The target is a MutT/nudix protein from Pseudomonas, with this sequence: MVVDKACPVVLRSRETIEILAFVHPMAGVQLVKGSVEPGESTEVAAVRELLEEAGIRGKAGRYLGLLRSITGQTWAFHQCHVTQELPDTWVHFAEDDGGHAFEFFWHPLDSEPSGAWHQIYQDALGFLKRSLAQAPQDSSYPID

The starting minibinder is: SELSKDELRERIREAIERLREFEESSEPVRRLIEAMRRAIGSEDREEIARILRRAGAEAWILKH

The predicted pose of the binder on its target:
């Protein structure tokens, strides 16, 4: 099994559980992800991509599973825990692909993803909701 | 200030090259590339622009 992408999943608790997402200026609403490099575990790749794309240092926690995308790629999801408080929104300048300003925000996990989300990410959100429901007492994220 | 139809067509050709490596393994990508090739022949600027935006989003998702 070849895994193409690693996806760091950062969650927070407000009225509901929210997942970190961002707006790419050209590609629209995204979840954080990136290519797994040769010799790299998906766990290490997820943490690396979180730092590169969001500017966030995190530690891998629960493995959330594999999703085969509608475009034929295999994505591995890892919950990632962060030690810093994160704002409701911010901009991170990512060097990748010539440099872009990514606008980060939080998406309530129980909200229906609108047509602003690419179908691949709508599928990913559904997968994550199911995976997280199987372990609702995961203590790896703050619930205060 | 807006890109001409020919400029949009050239952007589509570039996007096809970025997507080619996924064409053999992904039916949705194959269908998108077919639509992109048809858009190059279109005289409808909005159709060309719409297809290019979809191609850009797909390329980012697949490459990054």
């Amino acid at each position: 099994m070849v895994v193409d992408k690693a996806c760091p999943v950062v969650l927070r608790s407000r009225e509901t559980i929210e997942i970190l997402a961002f707006v790419h200026p050209m590609a629209g609403v995204q979840l954080v992800k990136g290519s797994v490099e040769p010799g790299e575990s998906t766990e290490v790749a997820a943490v690396r991509e979180l730092l590169e794309e969001a500017g966030i240092r995190g530690k891998a926690g629960r493995y959330l599973g594999l999703l085969r995308s509608i475009t034929g790629q295999t994505w591995a999801f890892h919950q990632c825990h962060v030690t810093q408080e994160l704002p409701d929104t911010w901009v991170h300048f990512a060097e990748d692909d010539g440099g872009h300003a990514f606008e980060f925000f939080w998406h309530p996990l129980d909200s229906e993803p609108s047509g602003a989300w690419h179908q691949i990410y709508q599928d990913a959100l559904g997968f994550l909701k199911r995976s997280l429901a199987q372990a609702p007492q995961d203590s790896s994220y703050p619930i205060d | 200030s807006e890109l001409s139809k020919d400029e949009l067509r050239e952007r589509i050709r570039e996007a096809i090259e970025r997507l080619r490596e996924f064409e053999e393994s992904s039916e949705p990508v194959r269908r998108l590339i077919e639509a992109m090739r048809r858009a190059i022949g279109s005289e409808d600027r909005e159709e060309i622009a719409r297809i290019l935006r979809r191609a850009g989003a797909e390329a980012w998702i697949l490459k990054h």

All structures and binding effects here are computed estimates that experiments would have to confirm.

Does I51→T, in the binder's third helix, strengthen, weaken or preserve binding? It preserves it, by this estimate. Neither isoleucine nor the smaller, polar threonine keeps up any contact with the target, which probably explains the indifference. The starting design remains the running best.

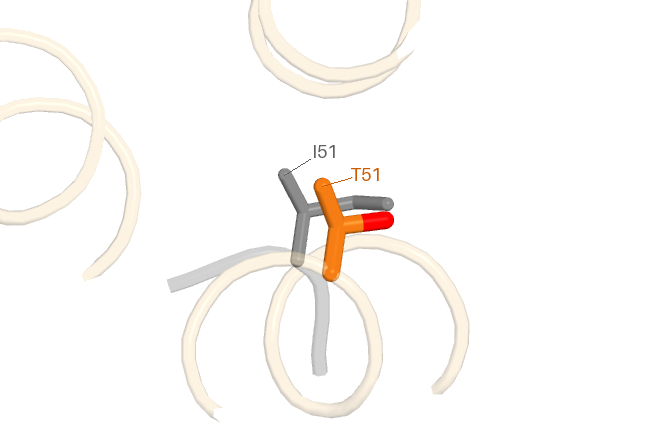
I51→T has no target residue near enough to draw; close-ups show the old side chain in gray, the new one in orange and target residues in blue. Only one of the repeated predictions is pictured each time, with dashes for its possible hydrogen bonds; the description keeps to bonds found in a majority of the models.

Should H64→T, at the binder's tail, go into affinity maturation? It is optional, as predicted binding hardly moves. Histidine hydrogen-bonds to target D96, rests against D97 and makes backbone bonds to K33 and G34. Threonine bonds to target K33 and the S35 backbone, while binder W60 picks up contacts with target K33 and D97. The trade looks even, and H64 stays.

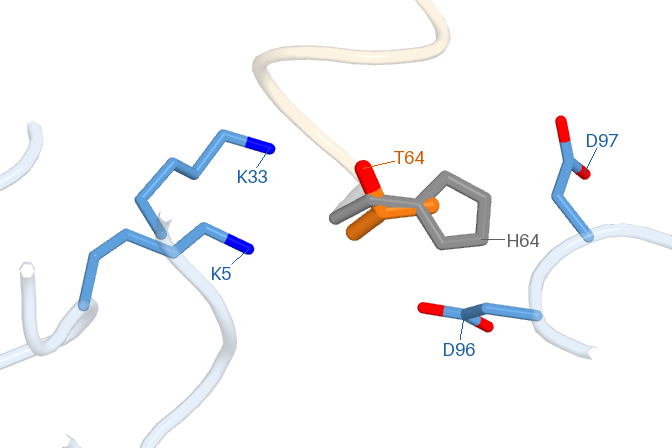
H64→T with target K5, K33, D96 and D97.

Gain, loss or no change from E58→S, L62→N and K63→L together? A predicted loss. In the running best, these third-helix residues all form hydrogen bonds: E58 to target H118, the L62 backbone to target K5 and Q73, and the K63 backbone to K5. The variant cannot be placed reliably on the target, and no single mutation can be blamed.

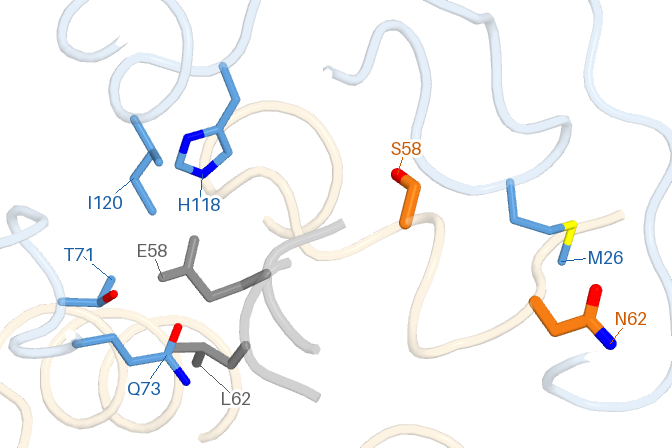
L62→N and E58→S, laid onto the earlier pose, with target M26, T71, Q73, H118 and I120.

What is the best estimate for K63→F: stronger, weaker or unchanged binding? Stronger, by the prediction. Lysine's backbone bond to target K5 goes, and phenylalanine only grazes target K5 and S35, so the contacts do not explain the gain. Removing a positive charge near K5 may ease repulsion. F63 joins the running best.

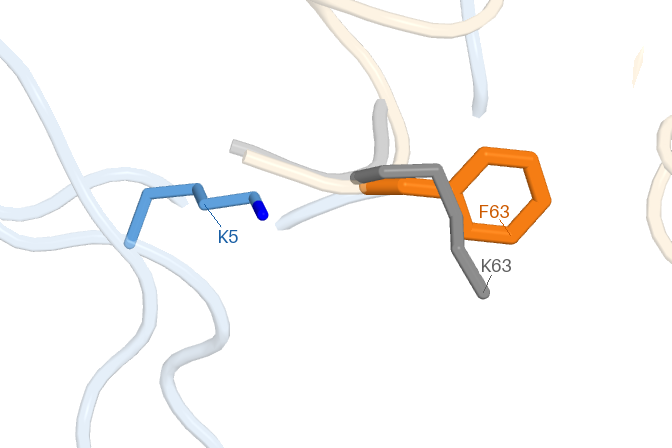
K63→F beside target K5.

Do F22→Y, A57→L and F63→W belong in a maturation round? No, together they are predicted to undermine binding. Beforehand, F22 in the first helix brushes target Q73, A57 sits against target A27, and F63 makes only light contact. All the replacements are larger, so crowding is plausible, but the variant has no dependable bound structure to show where.

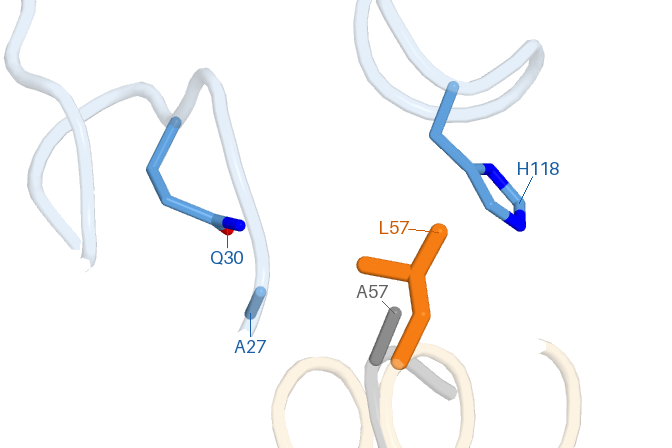
A57→L with target A27, Q30 and H118.

Is P28→L, in the second helix, a gain, a loss or neither? Neither, as computed. Proline just reaches target I70, whereas leucine settles against it. That extra hydrophobic contact apparently adds too little to matter, and the running best keeps its proline.

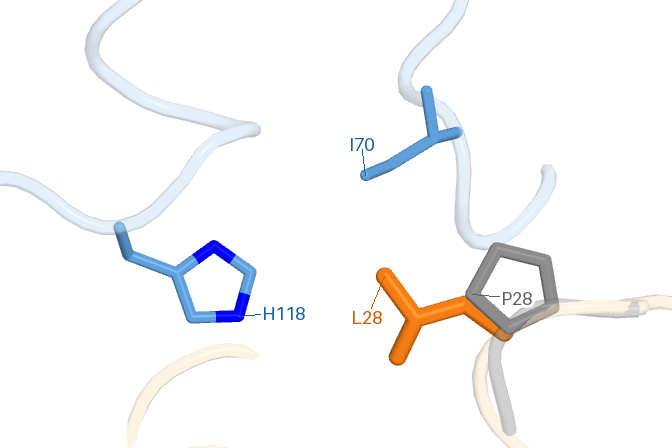
P28→L with target I70 and H118.

Would A57→V strengthen, weaken or preserve binding? It weakens it greatly, by this estimate. Alanine's lone methyl group lies against target A27, and with valine no convincing binding position emerges. The likely reading is that the helix passes too close to the target here to admit a branched side chain.

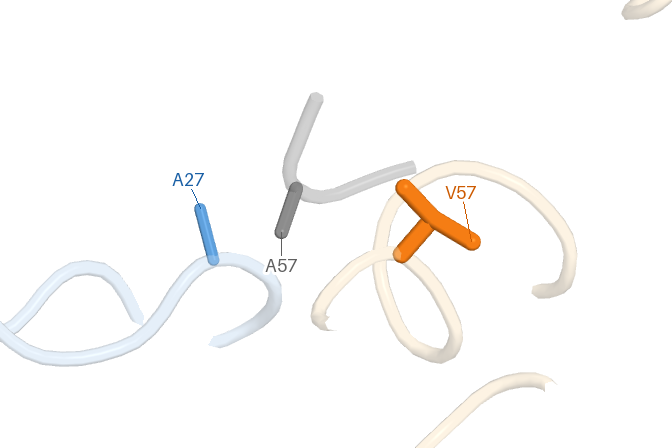
A57→V, overlaid on the earlier pose, beside target A27.

Should A57→S, I61→E and L62→I be carried forward? No, predicted binding falls sharply, and the complex becomes uncertain. Binder A57 normally meets target A27, and binder L62 meets target T71 and Q73. Between them, I61 nestles among target K33, W75, H118, I120 and Y121. Burying a charged glutamate in that largely hydrophobic pocket is probably costly, though this step cannot separate the mutations.

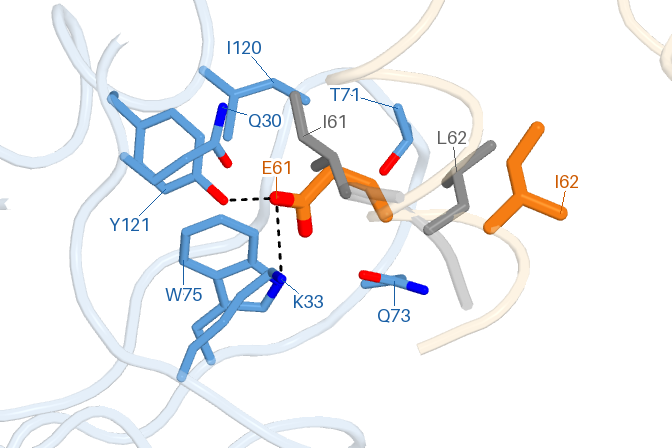
I61→E and L62→I with target Q30, K33, T71, Q73, W75, I120 and Y121.

Gain, loss or no change from W60→H? A large predicted loss. This third-helix tryptophan lies against target H24, A27, Q30 and F102, and hydrogen-bonds to Q30. The histidine variant finds no trustworthy fit. Its ring is also aromatic and can donate a hydrogen bond, but is presumably too small to span the patch.

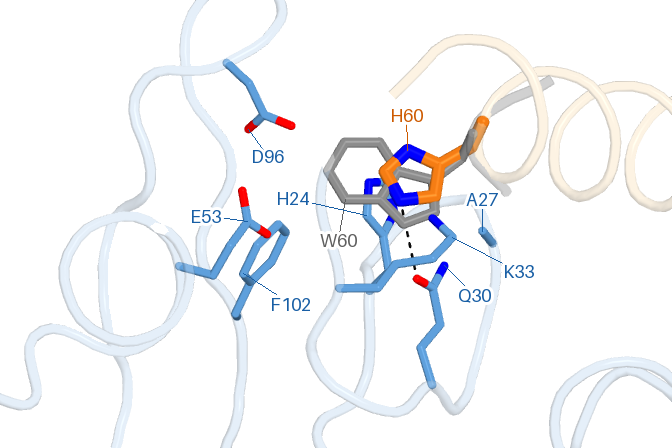
W60→H with target residues including H24, A27, Q30 and F102.

Is binding likely to be stronger, weaker or the same with P28→Y? Much stronger, by this estimate. Where proline only skims target I70, tyrosine presses against I70 and T71 and hydrogen-bonds to H118. Binder E58 also gains close contact with target H118. Since leucine reaches I70 without benefit, the advantage probably comes from the broad ring and its polar tip. Y28 enters the running best.

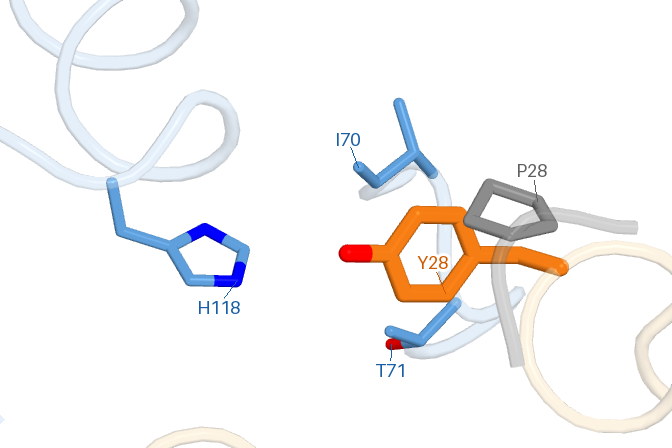
P28→Y with target I70, T71 and H118.

Are E58→Y, I61→W and F63→W worth taking into maturation? No, they are expected to undermine binding severely. Large aromatics replace the glutamate bonded to target H118, the isoleucine in the pocket by target W75, and the lightly engaged phenylalanine. No reliable complex results. Overfilling the pocket is one possible cause, but the other mutations could contribute.

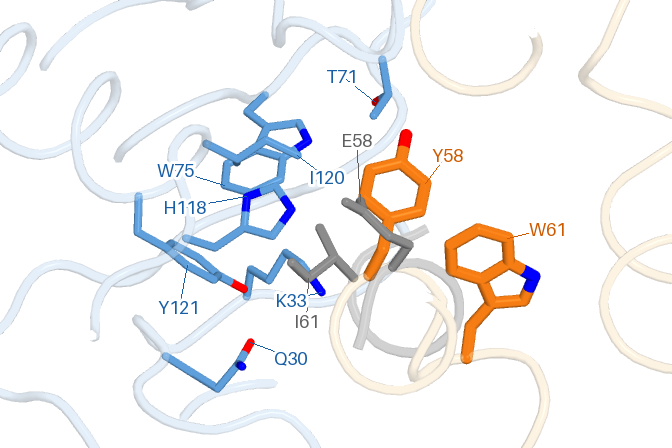
I61→W and E58→Y, laid onto the earlier pose, with target residues including W75, H118, I120 and Y121.

Does I61→L bring a gain, a loss or no change? A computed loss. Leucine still meets target H118 and Y121, but gives up isoleucine's contacts with K33, W75 and I120, including the backbone bond to K33. The two side chains are isomers and similarly greasy, which suggests that this pocket selects for shape.

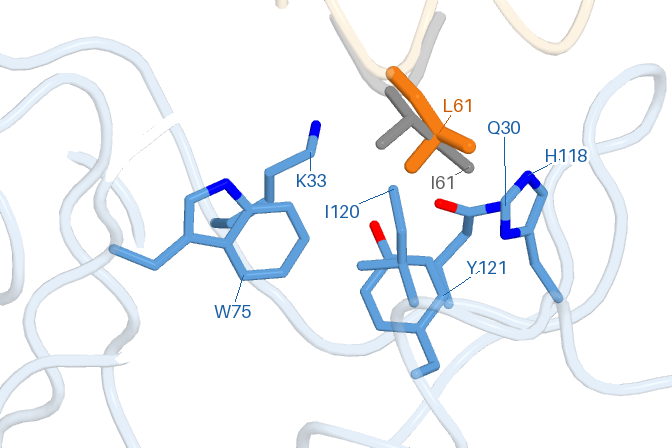
I61→L with target Q30, K33, W75, H118, I120 and Y121.

On its own, does A57→L strengthen, weaken or preserve binding? It is predicted to weaken it drastically. Alanine's contact with target A27 gives way to a complex that cannot be modelled with confidence. Leucine suits a helix better than valine does, so their shared result points to a lack of room.

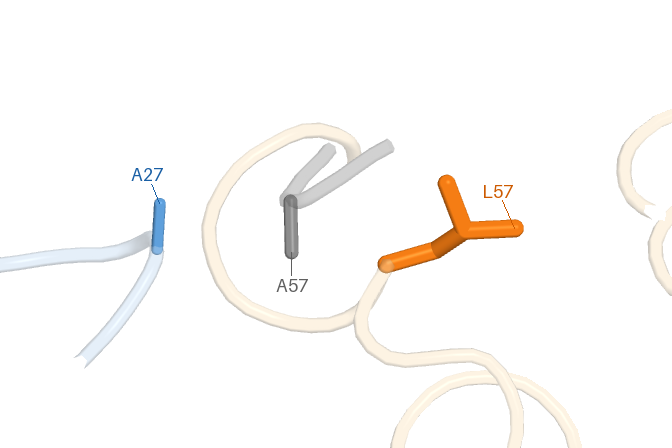
A57→L, overlaid on the earlier pose, beside target A27.

Should L62→V go into the maturation round? Not on this result, a steep drop in predicted binding. Valine keeps the backbone bonds to target K5 and Q73 and still touches T71, but no longer nestles against Q73 as leucine does. That modest difference hardly explains so large a drop.

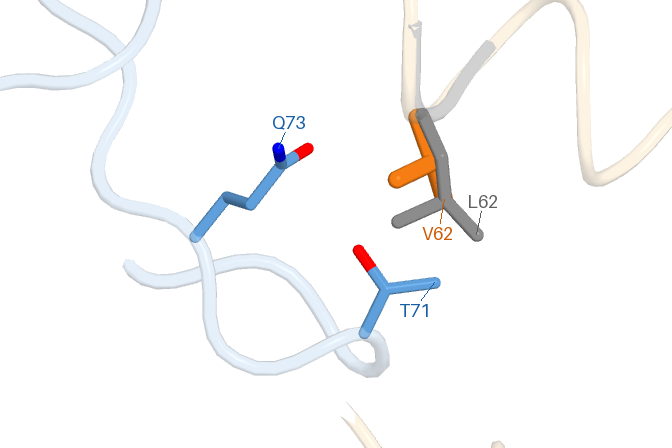
L62→V with target T71 and Q73.

Gain, loss or no change from S26→L, A57→L and H64→T? A heavy predicted loss, with no clear binding position. Binder S26, in a loop, normally hydrogen-bonds to the backbone of target T71, which a leucine side chain cannot do. H64→T is about neutral in its earlier test, while A57→L is very damaging alone and could be enough to explain this result.

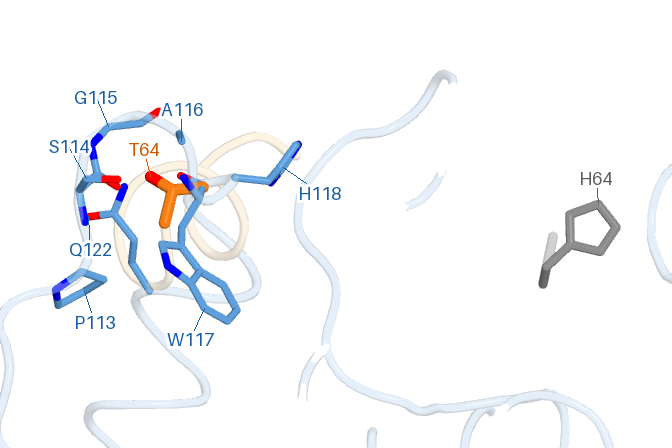
H64→T with target P113, S114, G115, A116, W117, H118 and Q122.

What does E58→R do to binding: strengthen, weaken or preserve it? It weakens it greatly, by this estimate. Glutamate leans on target H118 and hydrogen-bonds to it, whereas the arginine variant has no credible bound arrangement. Arginine's greater length, its positive charge or both may suit this spot poorly.

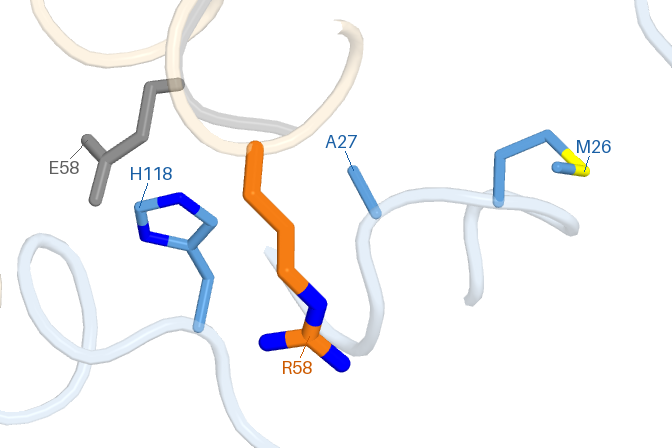
E58→R with target M26, A27 and H118.

Do S4→T, E58→L and L62→V earn a place in maturation? Yes, together they are predicted to boost binding, and all join the running best. Binder position 4 has no lasting target contact either way. L58 gives up the hydrogen bond to target H118 and only skims T71, H118 and I120. V62 this time retains leucine's contacts with target K5, T71 and Q73.

Elsewhere, binder F22 closes onto target Q73, and binder Y28 shifts its packing from target T71 to H118. Because L62→V alone fares so badly, its effect evidently depends on its companions. E58→L, being at the interface, is the likelier partner, but no variant isolates it.

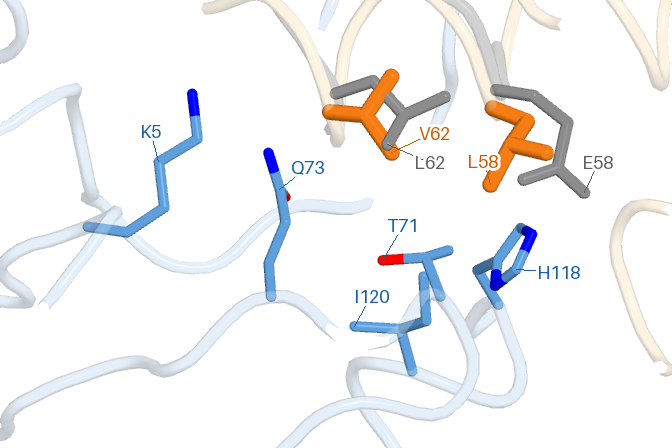
L62→V and E58→L with target K5, T71, Q73, H118 and I120.

Is V62→W a gain, a loss or no change? A large computed loss. Tryptophan still lies against target T71 and Q73 and keeps the backbone bond to K5, but loses the one to Q73. Binder F22 also parts from Q73, and binder S26 moves its hydrogen bond from target I70 to T71. The bulky ring seems to displace its neighbours, and new contacts by binder Y28 and H64 do not compensate. V62 stays.

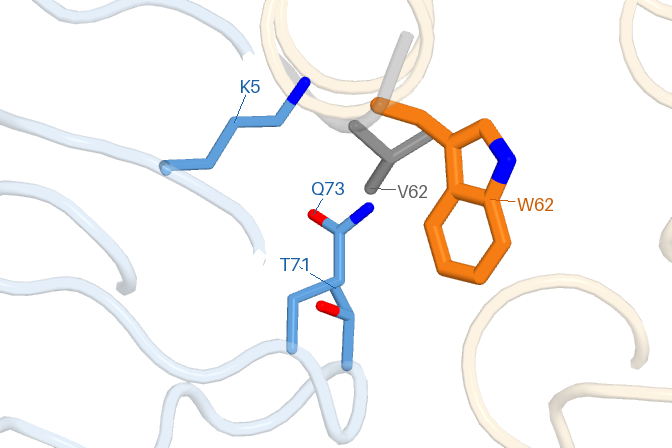
V62→W with target K5, T71 and Q73.

The best design overall carries S4→T, P28→Y, E58→L, L62→V and K63→F. It is predicted to bind far better than the start, with a confidently modelled interface. Its sequence is: SELTKDELRERIREAIERLREFEESSEYVRRLIEAMRRAIGSEDREEIARILRRAGALAWIVFH

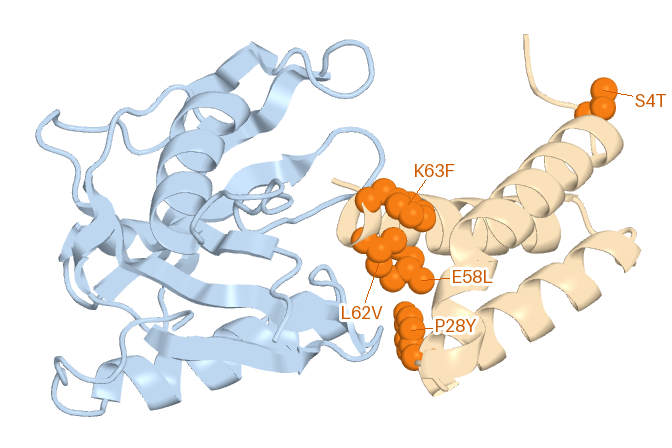
The whole final complex, with the target pale blue, the binder pale orange and side chains that differ from the start as orange spheres.

Against this target, the predictions favor a binder anchored by the end of its third helix. They call for a tiny alanine at 57 against target A27, a broad tryptophan at 60 across target H24, Q30 and F102, and isoleucine at 61 in the target's W75, H118, I120 and Y121 pocket. Position 62 does best with a medium-sized aliphatic residue whose backbone bonds to target K5 and Q73: leucine, or valine when accompanied by binder L58 and T4.

Around that core, they favor tyrosine at 28, reaching both target I70 and H118, and phenylalanine over lysine at 63. Binder F22, S25, S26 and V29 add contacts along target I70, T71 and Q73, while binder positions 51 and 64 tolerate threonine. The changes to avoid, by these estimates, are extra bulk at 57, arginine at 58, a smaller ring at 60, a different shape at 61 and tryptophan at 62.